# Fitting a helical minibinder to LOB domain-containing protein 9

A helical surface that mixes nonpolar and charged side chains poses a double problem: a binder must cover the leucines, isoleucines and methionines while leaving nearby lysines and glutamates with water or a polar partner. The site considered here, on LOB domain-containing protein 9 from Arabidopsis thaliana, is such a surface.

Target sequence: MDVSRVNVKRAPCALCTTKNKRCPKKCDFAPYFPAERKGEYENAHKLFGTSNIIKMMRFASKDKQRDMLASSILMEGDAWKKDPARGGFGMIQKLKWQIELRKIYLNELKEKIKVEKEKTELRL

Starting minibinder, 86 residues: MKLSLKEQVKEAEKEIKSLEKFFIEAIHKFLLLHIISHELAGGDKAAKRKFMAEAKQLQKEIEESAVAKSKKAQAILAEKKKELAK

Modelled complex:
């Protein structure tokens, strides 16, 4: 009887999978490009190539900087998939617009509250 | 069933704060990537100019946004400007 669900092991990281290489138990890239983020890694791989991703990761000298850089690489890949004309710049413009629209909505809500308070005071 | 006006204000304020945090984090991530890409371009002068121009445009976007007036955003910009000057 096969009990494979009891002996679950970490899936190979996205970087090793893309290189068609065995993922060692203590892989240098598994903490940053885990199997769970394979789809995101595919987008980044199409944009940068695995060789350049490795070079970028090795350039970072601090653990916190490496985490931030891995996140940046994956975010840029996703941004270019969603906006092939502008990539990350398009994401920033969309966020800026979303913030402005929500601020307008907030101001409208606050005006409604002000009007309702004035109505309540007049009915006293 | 439906949120009151005061609850809707609270939700909108929470959402705006979350979006502003993500905006600052995204700028930081893209600036870091562009700085490193610029350094790794080596002798490819066209690639270096492209990455520098993109980083400058990202900095301009922060400076022109209402979010950029926060002390956190200004501190991030100042730090990254120093790294780009290298």
């Amino acid at each position: 009887m096969d009990v494979s669900r009891v002996n679950v092991k970490r899936a190979p990281c996205a970087l090793c999978t893309t290189k068609n290489k065995r993922c060692p138990k203590k892989c240098d890239f598994a903490p940053y490009f885990p199997a769970e983020r394979k789809g995101e890694y595919e987008n980044a791989h199409k944009l940068f190539g695995t060789s350049n991703i490795i070079k970028m990761m090795r350039f970072a000298s601090k653990d916190k900087q490496r985490d931030m850089l891995a996140s940046s690489i994956l975010m840029e890949g996703d941004a270019w998939k969603k906006d092939p004309a502008r990539g990350g710049f398009g994401m920033i413009q969309k966020l800026k617009w979303q913030i402005e629209l929500r601020k307008i909505y907030l101001n409208e809500l606050k005006e409604k509250i002000k009007v309702e308070k004035e109505k309540t005071e007049l009915r006293l | 069933m439906k949120l009151s006006l005061k609850e809707q204000v609270k939700e909108a304020e929470k959402e705006i704060k979350s979006l502003e945090k993500f905006f600052i984090e995204a700028i930081h991530k893209f600036l870091l990537l562009h700085i490193i890409s610029h350094e790794l371009a080596g002798g490819d002068k066209a690639a270096k100019r492209k990455f520098m121009a993109e980083a400058k445009q990202l900095q301009k976007e922060i400076e022109e946004s209402a979010v950029a007036k926060s002390k956190k955003a200004q501190a991030i910009l100042a730090e990254k400007k120093k790294e780009l000057a290298k």

All structures and outcomes below are computed predictions, judged at the interface, and none is measured.

The binder's first helix runs along the site, from Leu5 beside target Ile113 to Leu40 beside target Met56, and its second helix reaches target Phe89, Gln93 and Lys96. Each round compares a variant with the working design, the best sequence so far. Residues belong to the binder unless marked as the target's.

## The central patch and its flanks

In round 1, Ile27Ser, Phe30Ser and Glu64Thr together make for an essentially unchanged binder in the prediction. Phe30 lies against target Met75, Glu76, Gly88, Met91 and Ile92, and Ile27 also meets target Ile92. The serines only graze this patch, while position 64 has no steady contact in either form. Ala26 and Leu58 now reach target Ile92, which may offset the loss. The starting sequence remains the working design.

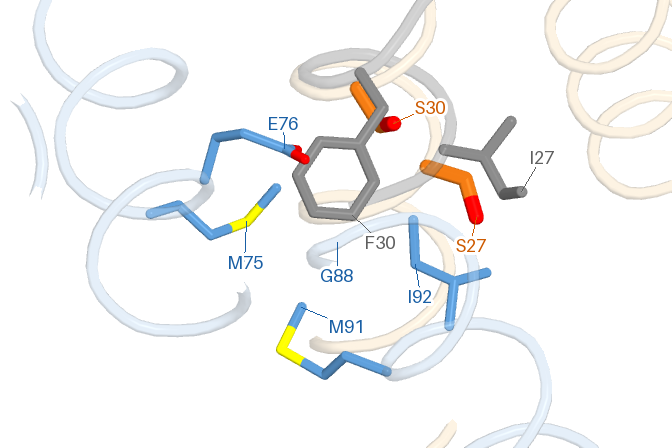
Phe30Ser and Ile27Ser beside target Met75, Glu76, Met91 and Ile92, with old side chains gray, new ones orange and target residues blue. These views use one predicted model apiece and draw its polar contacts as dashes; a bond that most other predictions lack is treated as absent in the text.

In round 2, the predicted binding of the Leu32Phe, Ser37Gln and Gln57Ala variant outperforms that of the working design. Phe32 covers target Met68 and Leu69 as leucine does, Gln37 brushes target Phe48 as well as Met56, and Ala57 stays against target Phe89. A broader ring or a less polar neighbor may suit these hydrophobic residues, but no substitution can be credited alone. All three are carried forward.

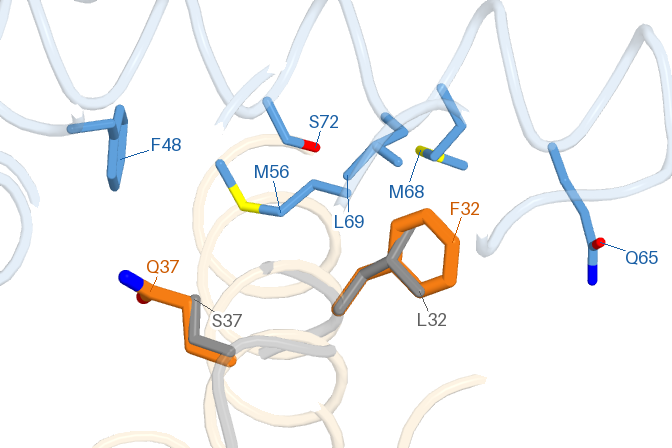
Leu32Phe and Ser37Gln with target Phe48, Met56, Met68 and Leu69.

In round 3, the modelled interaction of the Phe23Gln, His28Tyr and Phe30Lys variant keeps the strength of the working design. Gln23 gives up target Ile92 and Lys96, and Tyr28 scarcely reaches target Met68. Lys30 lays its chain against target Gly88 and Ile92 and forms a salt bridge with target Glu76, possibly repaying some lost packing. The variant is set aside.

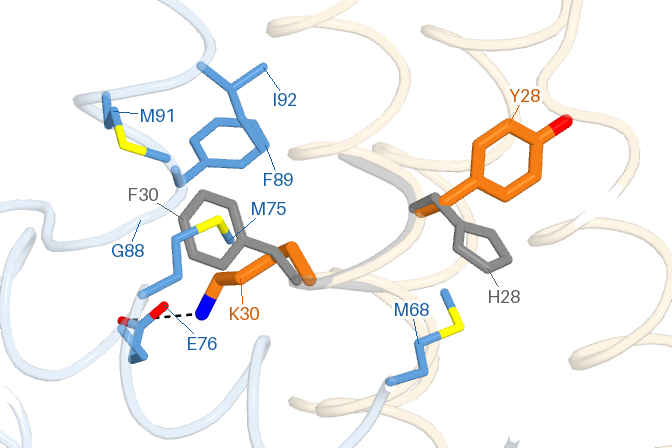
Phe30Lys and His28Tyr with target Met68, Glu76, Gly88 and Ile92.

In round 4, Lys6Val, Glu20Lys and Ala66Tyr are predicted to leave an equally good binder. Reversing the charge at position 20 removes the salt bridge to target Lys103 but preserves contact with target Ile99, so that ion pair appears dispensable here. Positions 6 and 66 stay at the margins of the interface. Nothing is adopted.

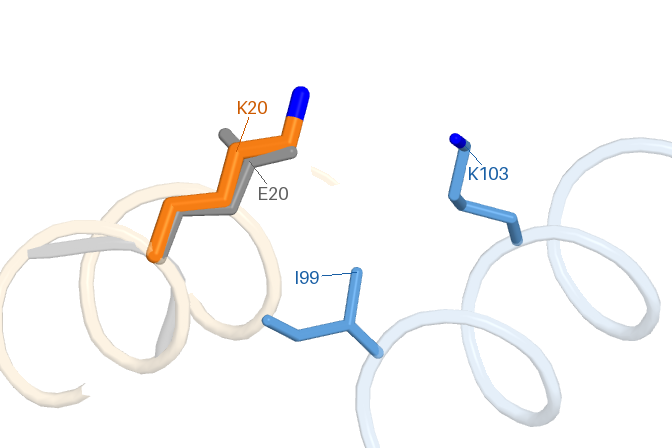
Glu20Lys with target Ile99 and Lys103.

When round 5 introduces Val9Phe, Phe23Glu and Leu58Ile, computed binding is essentially unchanged. Phe9 extends to target Ile113 and Ile58 to target Ile92. However, Glu23 retains only target Ile99 from the ring's former partners, and Glu13 loses its salt bridge to target Lys110. Gains and losses may cancel, and the working design stands.

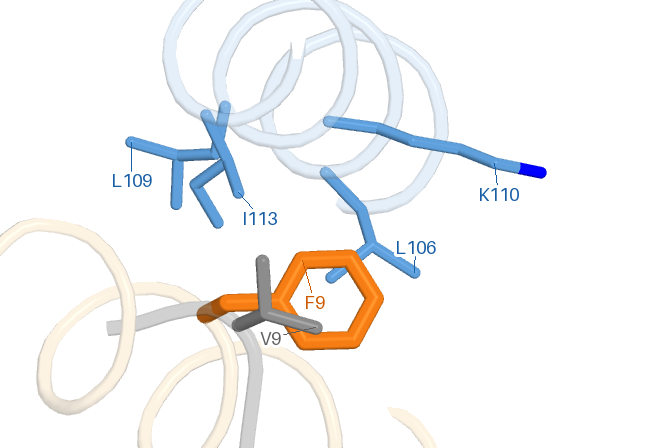
Val9Phe with target Leu106, Leu109, Lys110 and Ile113.

Round 6 tests Phe30Ser alone, and the predicted hold on the target is neither tighter nor looser. Serine makes only glancing contact with target Met75, Glu76 and Ile92. A side chain with many neighbors, like this phenylalanine, can therefore still be replaceable. With no advantage to serine, Phe30 stays.

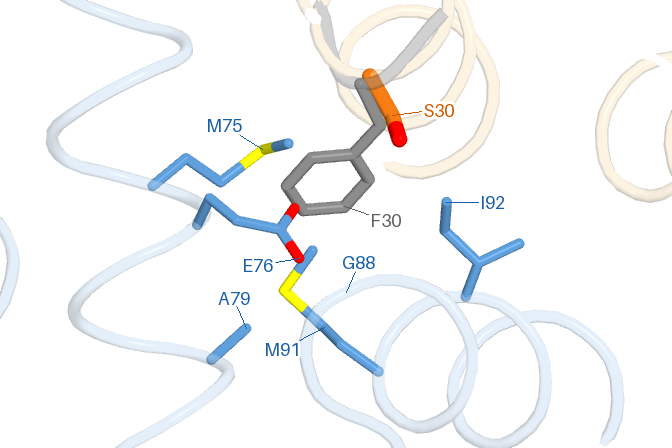
Phe30Ser with target Met75, Glu76, Gly88, Met91 and Ile92.

## Around target Met68 and Ile92

In round 7, His28Val, Phe32Tyr and Glu61Asp make for a binder of about the same predicted strength. Val28 and Tyr32 still cover target Met68. The shorter Asp61 loses target Phe89 but keeps the hydrogen bond to target Gln93 and the salt bridge to target Lys96. The replacements seem to do much the same work, and none is kept.

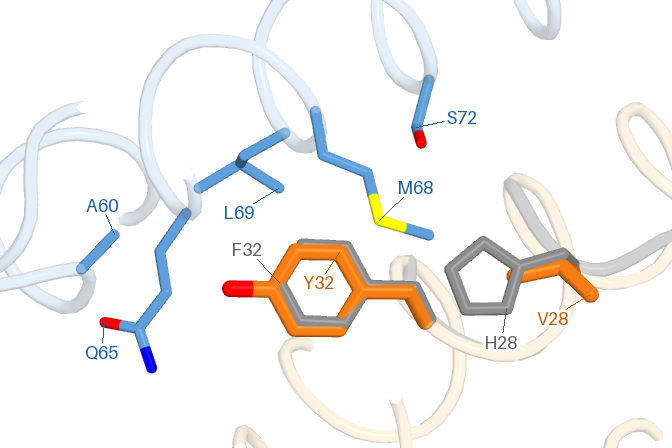
Phe32Tyr and His28Val with target Gln65, Met68 and Leu69.

In round 8, the Ile27Ser variant slightly outperforms the working design in predicted binding. Serine largely withdraws from target Ile92 and Leu58 gains that contact, while Glu61 exchanges its hydrogen bond to target Gln93 for simple packing. The smaller residue may give the second helix room to settle, although it brings no net gain in the combination of round 1. Ser27 is carried forward.

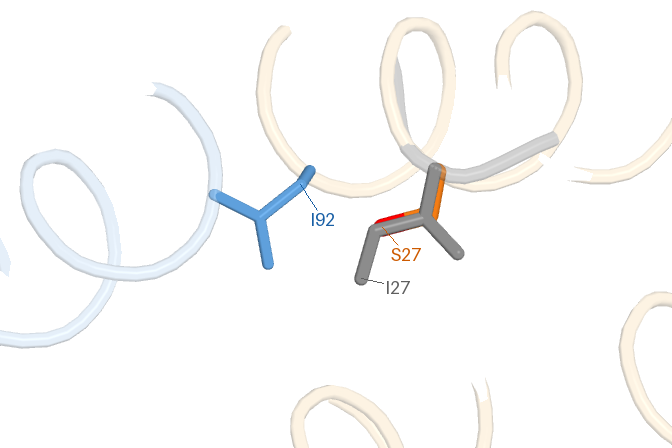
Ile27Ser with target Ile92.

In round 9, the modelled interaction of the Phe30Ala variant loses a great deal of strength against the working design. The prediction cannot place this binder reliably, so its new contacts are unknown. Removing the ring from target Met75, Met91 and Ile92 is a tempting explanation, but serine also removes it and is tolerated in rounds 1 and 6. The cause remains uncertain, and Phe30 is retained.

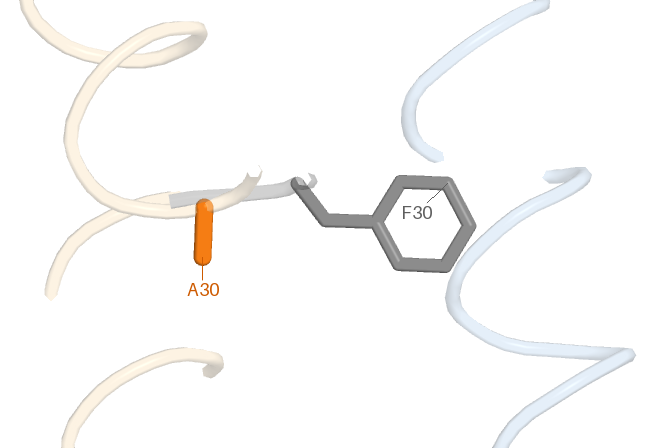
Phe30Ala with the old binder laid onto the new pose, where no target residue is close enough to be drawn.

In round 10, Ala12Val, His28Lys and Ala66Ser leave a binder expected to be equally good. Val12 keeps alanine's partners, target Tyr105 and Leu106, and Lys28 remains on target Met68. Ser66 adds hydrogen bonds from a loop to target Glu100 and Lys103, while Gln8 loses its bond to target Tyr105. Such bonds compete with water, which may limit their value. The working design is unchanged.

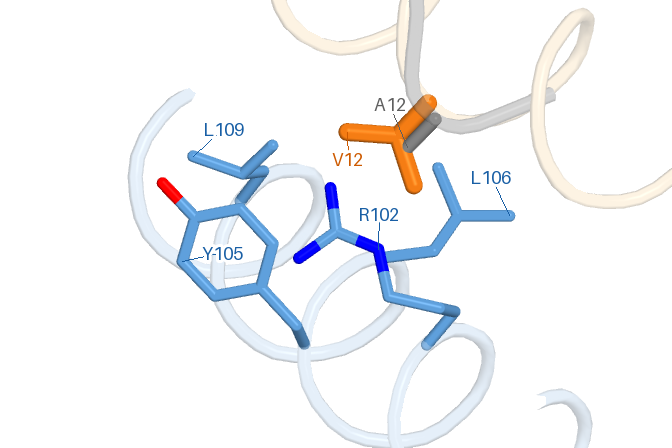
Ala12Val with target Arg102, Tyr105, Leu106 and Leu109.

When round 11 introduces Phe32Ala, predicted binding stays about the same. Alanine loses target Leu69 and only skims target Met68. The ring thus seems unnecessary in this background, a caution against assigning it the gain of round 2. Phe32 nevertheless stays, since alanine offers no improvement.

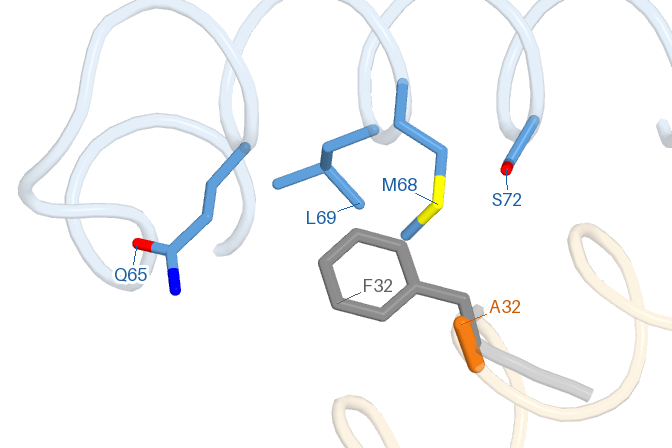
Phe32Ala with target Gln65, Met68, Leu69 and Ser72.

## Along the target helix from Gly88 to Ile113

Round 12 combines Phe22Gln, Ala66Ser and Lys80Ile, and the predicted hold is tighter. Gln22 keeps target Leu95 but releases target Met75 and Met91. Ser66 hydrogen-bonds to target Lys103, and position 80 has no steady contact before or after. Elsewhere, Phe30 leaves target Met75, Glu76 and Met91 for target Phe89, and Ala26 meets target Met75. This repacking may contribute, but the substitutions are not separated, and Ser66 gives no net gain with its round 10 companions. All three enter the working design.

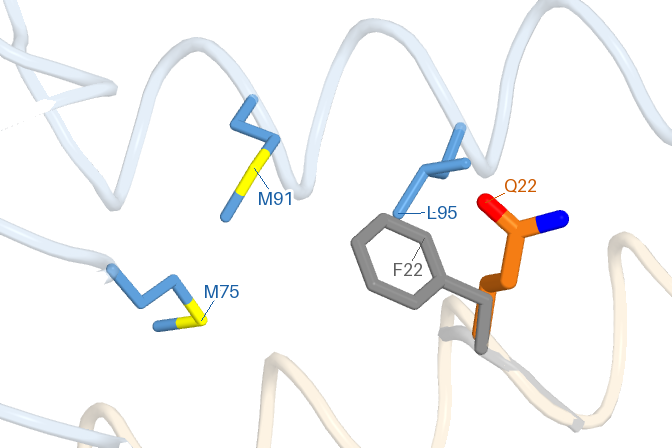
Phe22Gln with target Met75, Met91 and Leu95.

In round 13, Ile16Asn, Gln37Tyr and Ser66Glu make for a far worse binder in the prediction. Ile16 nestles among target Arg102, Lys103 and Leu106, whereas Asn16 meets only the arginine, hydrogen-bonding to its backbone. Glu66 loses the loop's bond to target Lys103, and Val9 and Ala12 come away from target Leu106. Tyr37 makes fuller contact with target Phe48, Asn52 and Met56. Lost hydrophobic packing around position 16 is a plausible cause, though either companion could share the blame. The variant is discarded.

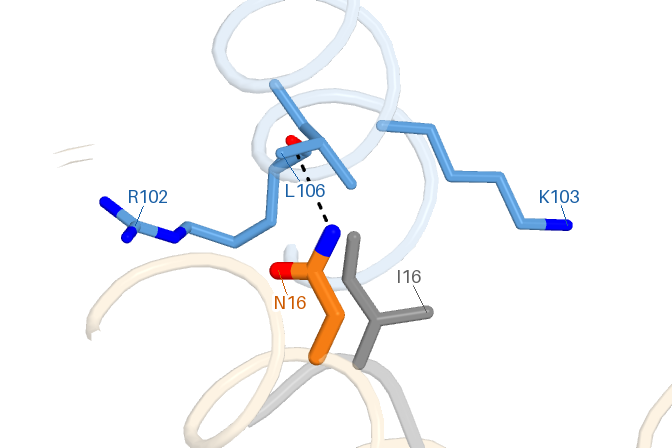
Ile16Asn with target Arg102, Lys103 and Leu106.

In round 14, the computed interaction of the His28Arg, Phe30Ala and Gln74Lys variant keeps the strength of the working design. Arg28 stays on target Met68, position 74 remains off the interface, and Ala30 merely brushes target Met75 and Ile92. Ala26 now reaches target Ile92, and Ser65 meets target Lys96. The contrast with round 9 suggests that the cost of Ala30 depends on the surrounding sequence. Nothing is carried forward.

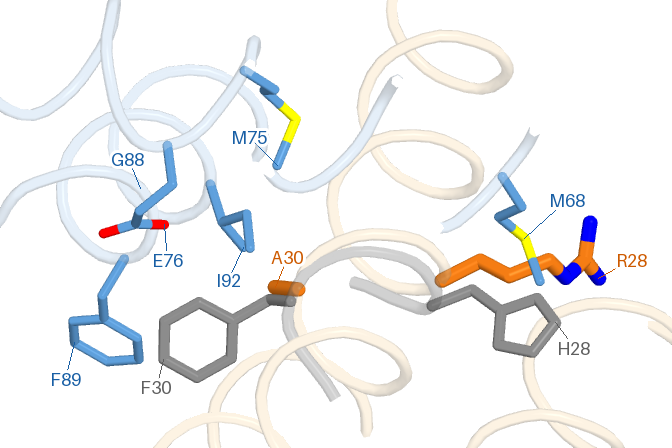
Phe30Ala and His28Arg with target Met68, Met75, Phe89 and Ile92.

In round 15, Gln8Leu is predicted to leave an equally good binder. Leucine keeps contact with target Leu109 but cannot hydrogen-bond to target Tyr105, which suggests that this bond adds little. Gln8 is retained.

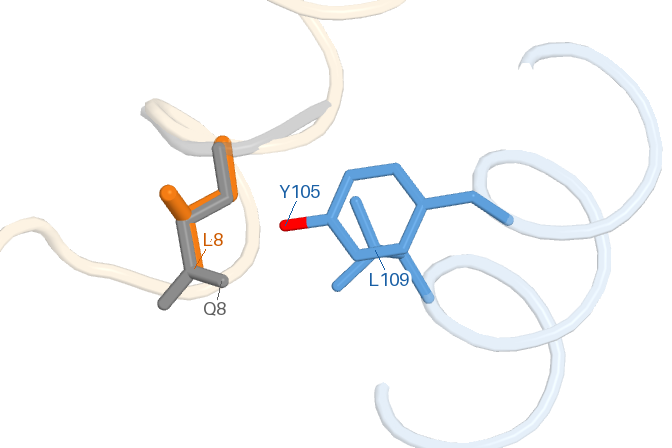
Gln8Leu with target Tyr105 and Leu109.

## The whole interface

The best design of the series is the round 12 variant, which carries Phe22Gln, Ile27Ser, Leu32Phe, Ser37Gln, Gln57Ala, Ala66Ser and Lys80Ile. Its predicted binding is far better than that of the start, and its interface is modelled with confidence.

Final sequence: MKLSLKEQVKEAEKEIKSLEKQFIEASHKFLFLHIIQHELAGGDKAAKRKFMAEAKALQKEIEESSVAKSKKAQAILAEIKKELAK

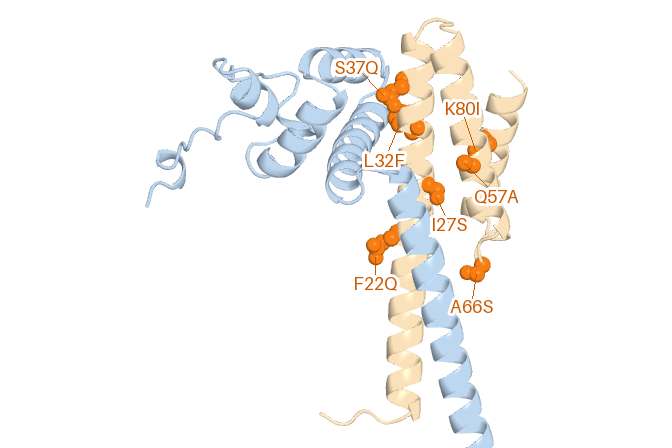
The final complex, with the target pale blue, the binder pale orange and side chains that differ from the start as orange spheres.

The predictions favor a long, mostly nonpolar stripe on the first helix. Leu5, Val9, Ala12, Ile16 and Leu19 follow the target helix from its Ile113 back to its Gln98, while Leu33, Ile36 and Leu40 cover target Phe48, Met56, Phe59 and Leu69. Most of these positions are never varied, so their importance is inferred from contacts. At the center, the favored arrangement has a small serine at 27 and glutamine at 22, with nonpolar Phe30, Ala57 and Leu58 around target Phe89 and Ile92. Along the edge, Glu61 and Glu64 pair with target Lys96, and Ser66 bonds to target Lys103.

Positions 8, 23, 28 and 32 accept varied side chains in the combinations tried, and the salt bridges from Glu13 and Glu20 each appear expendable. Position 30 tolerates serine or lysine, but alanine is a risk that depends on context. The predictions argue against combining Asn16, Tyr37 and Glu66, and the cautious choice is to keep a hydrophobic side chain at 16, against target Leu106, with a small hydrogen-bonding residue at 66.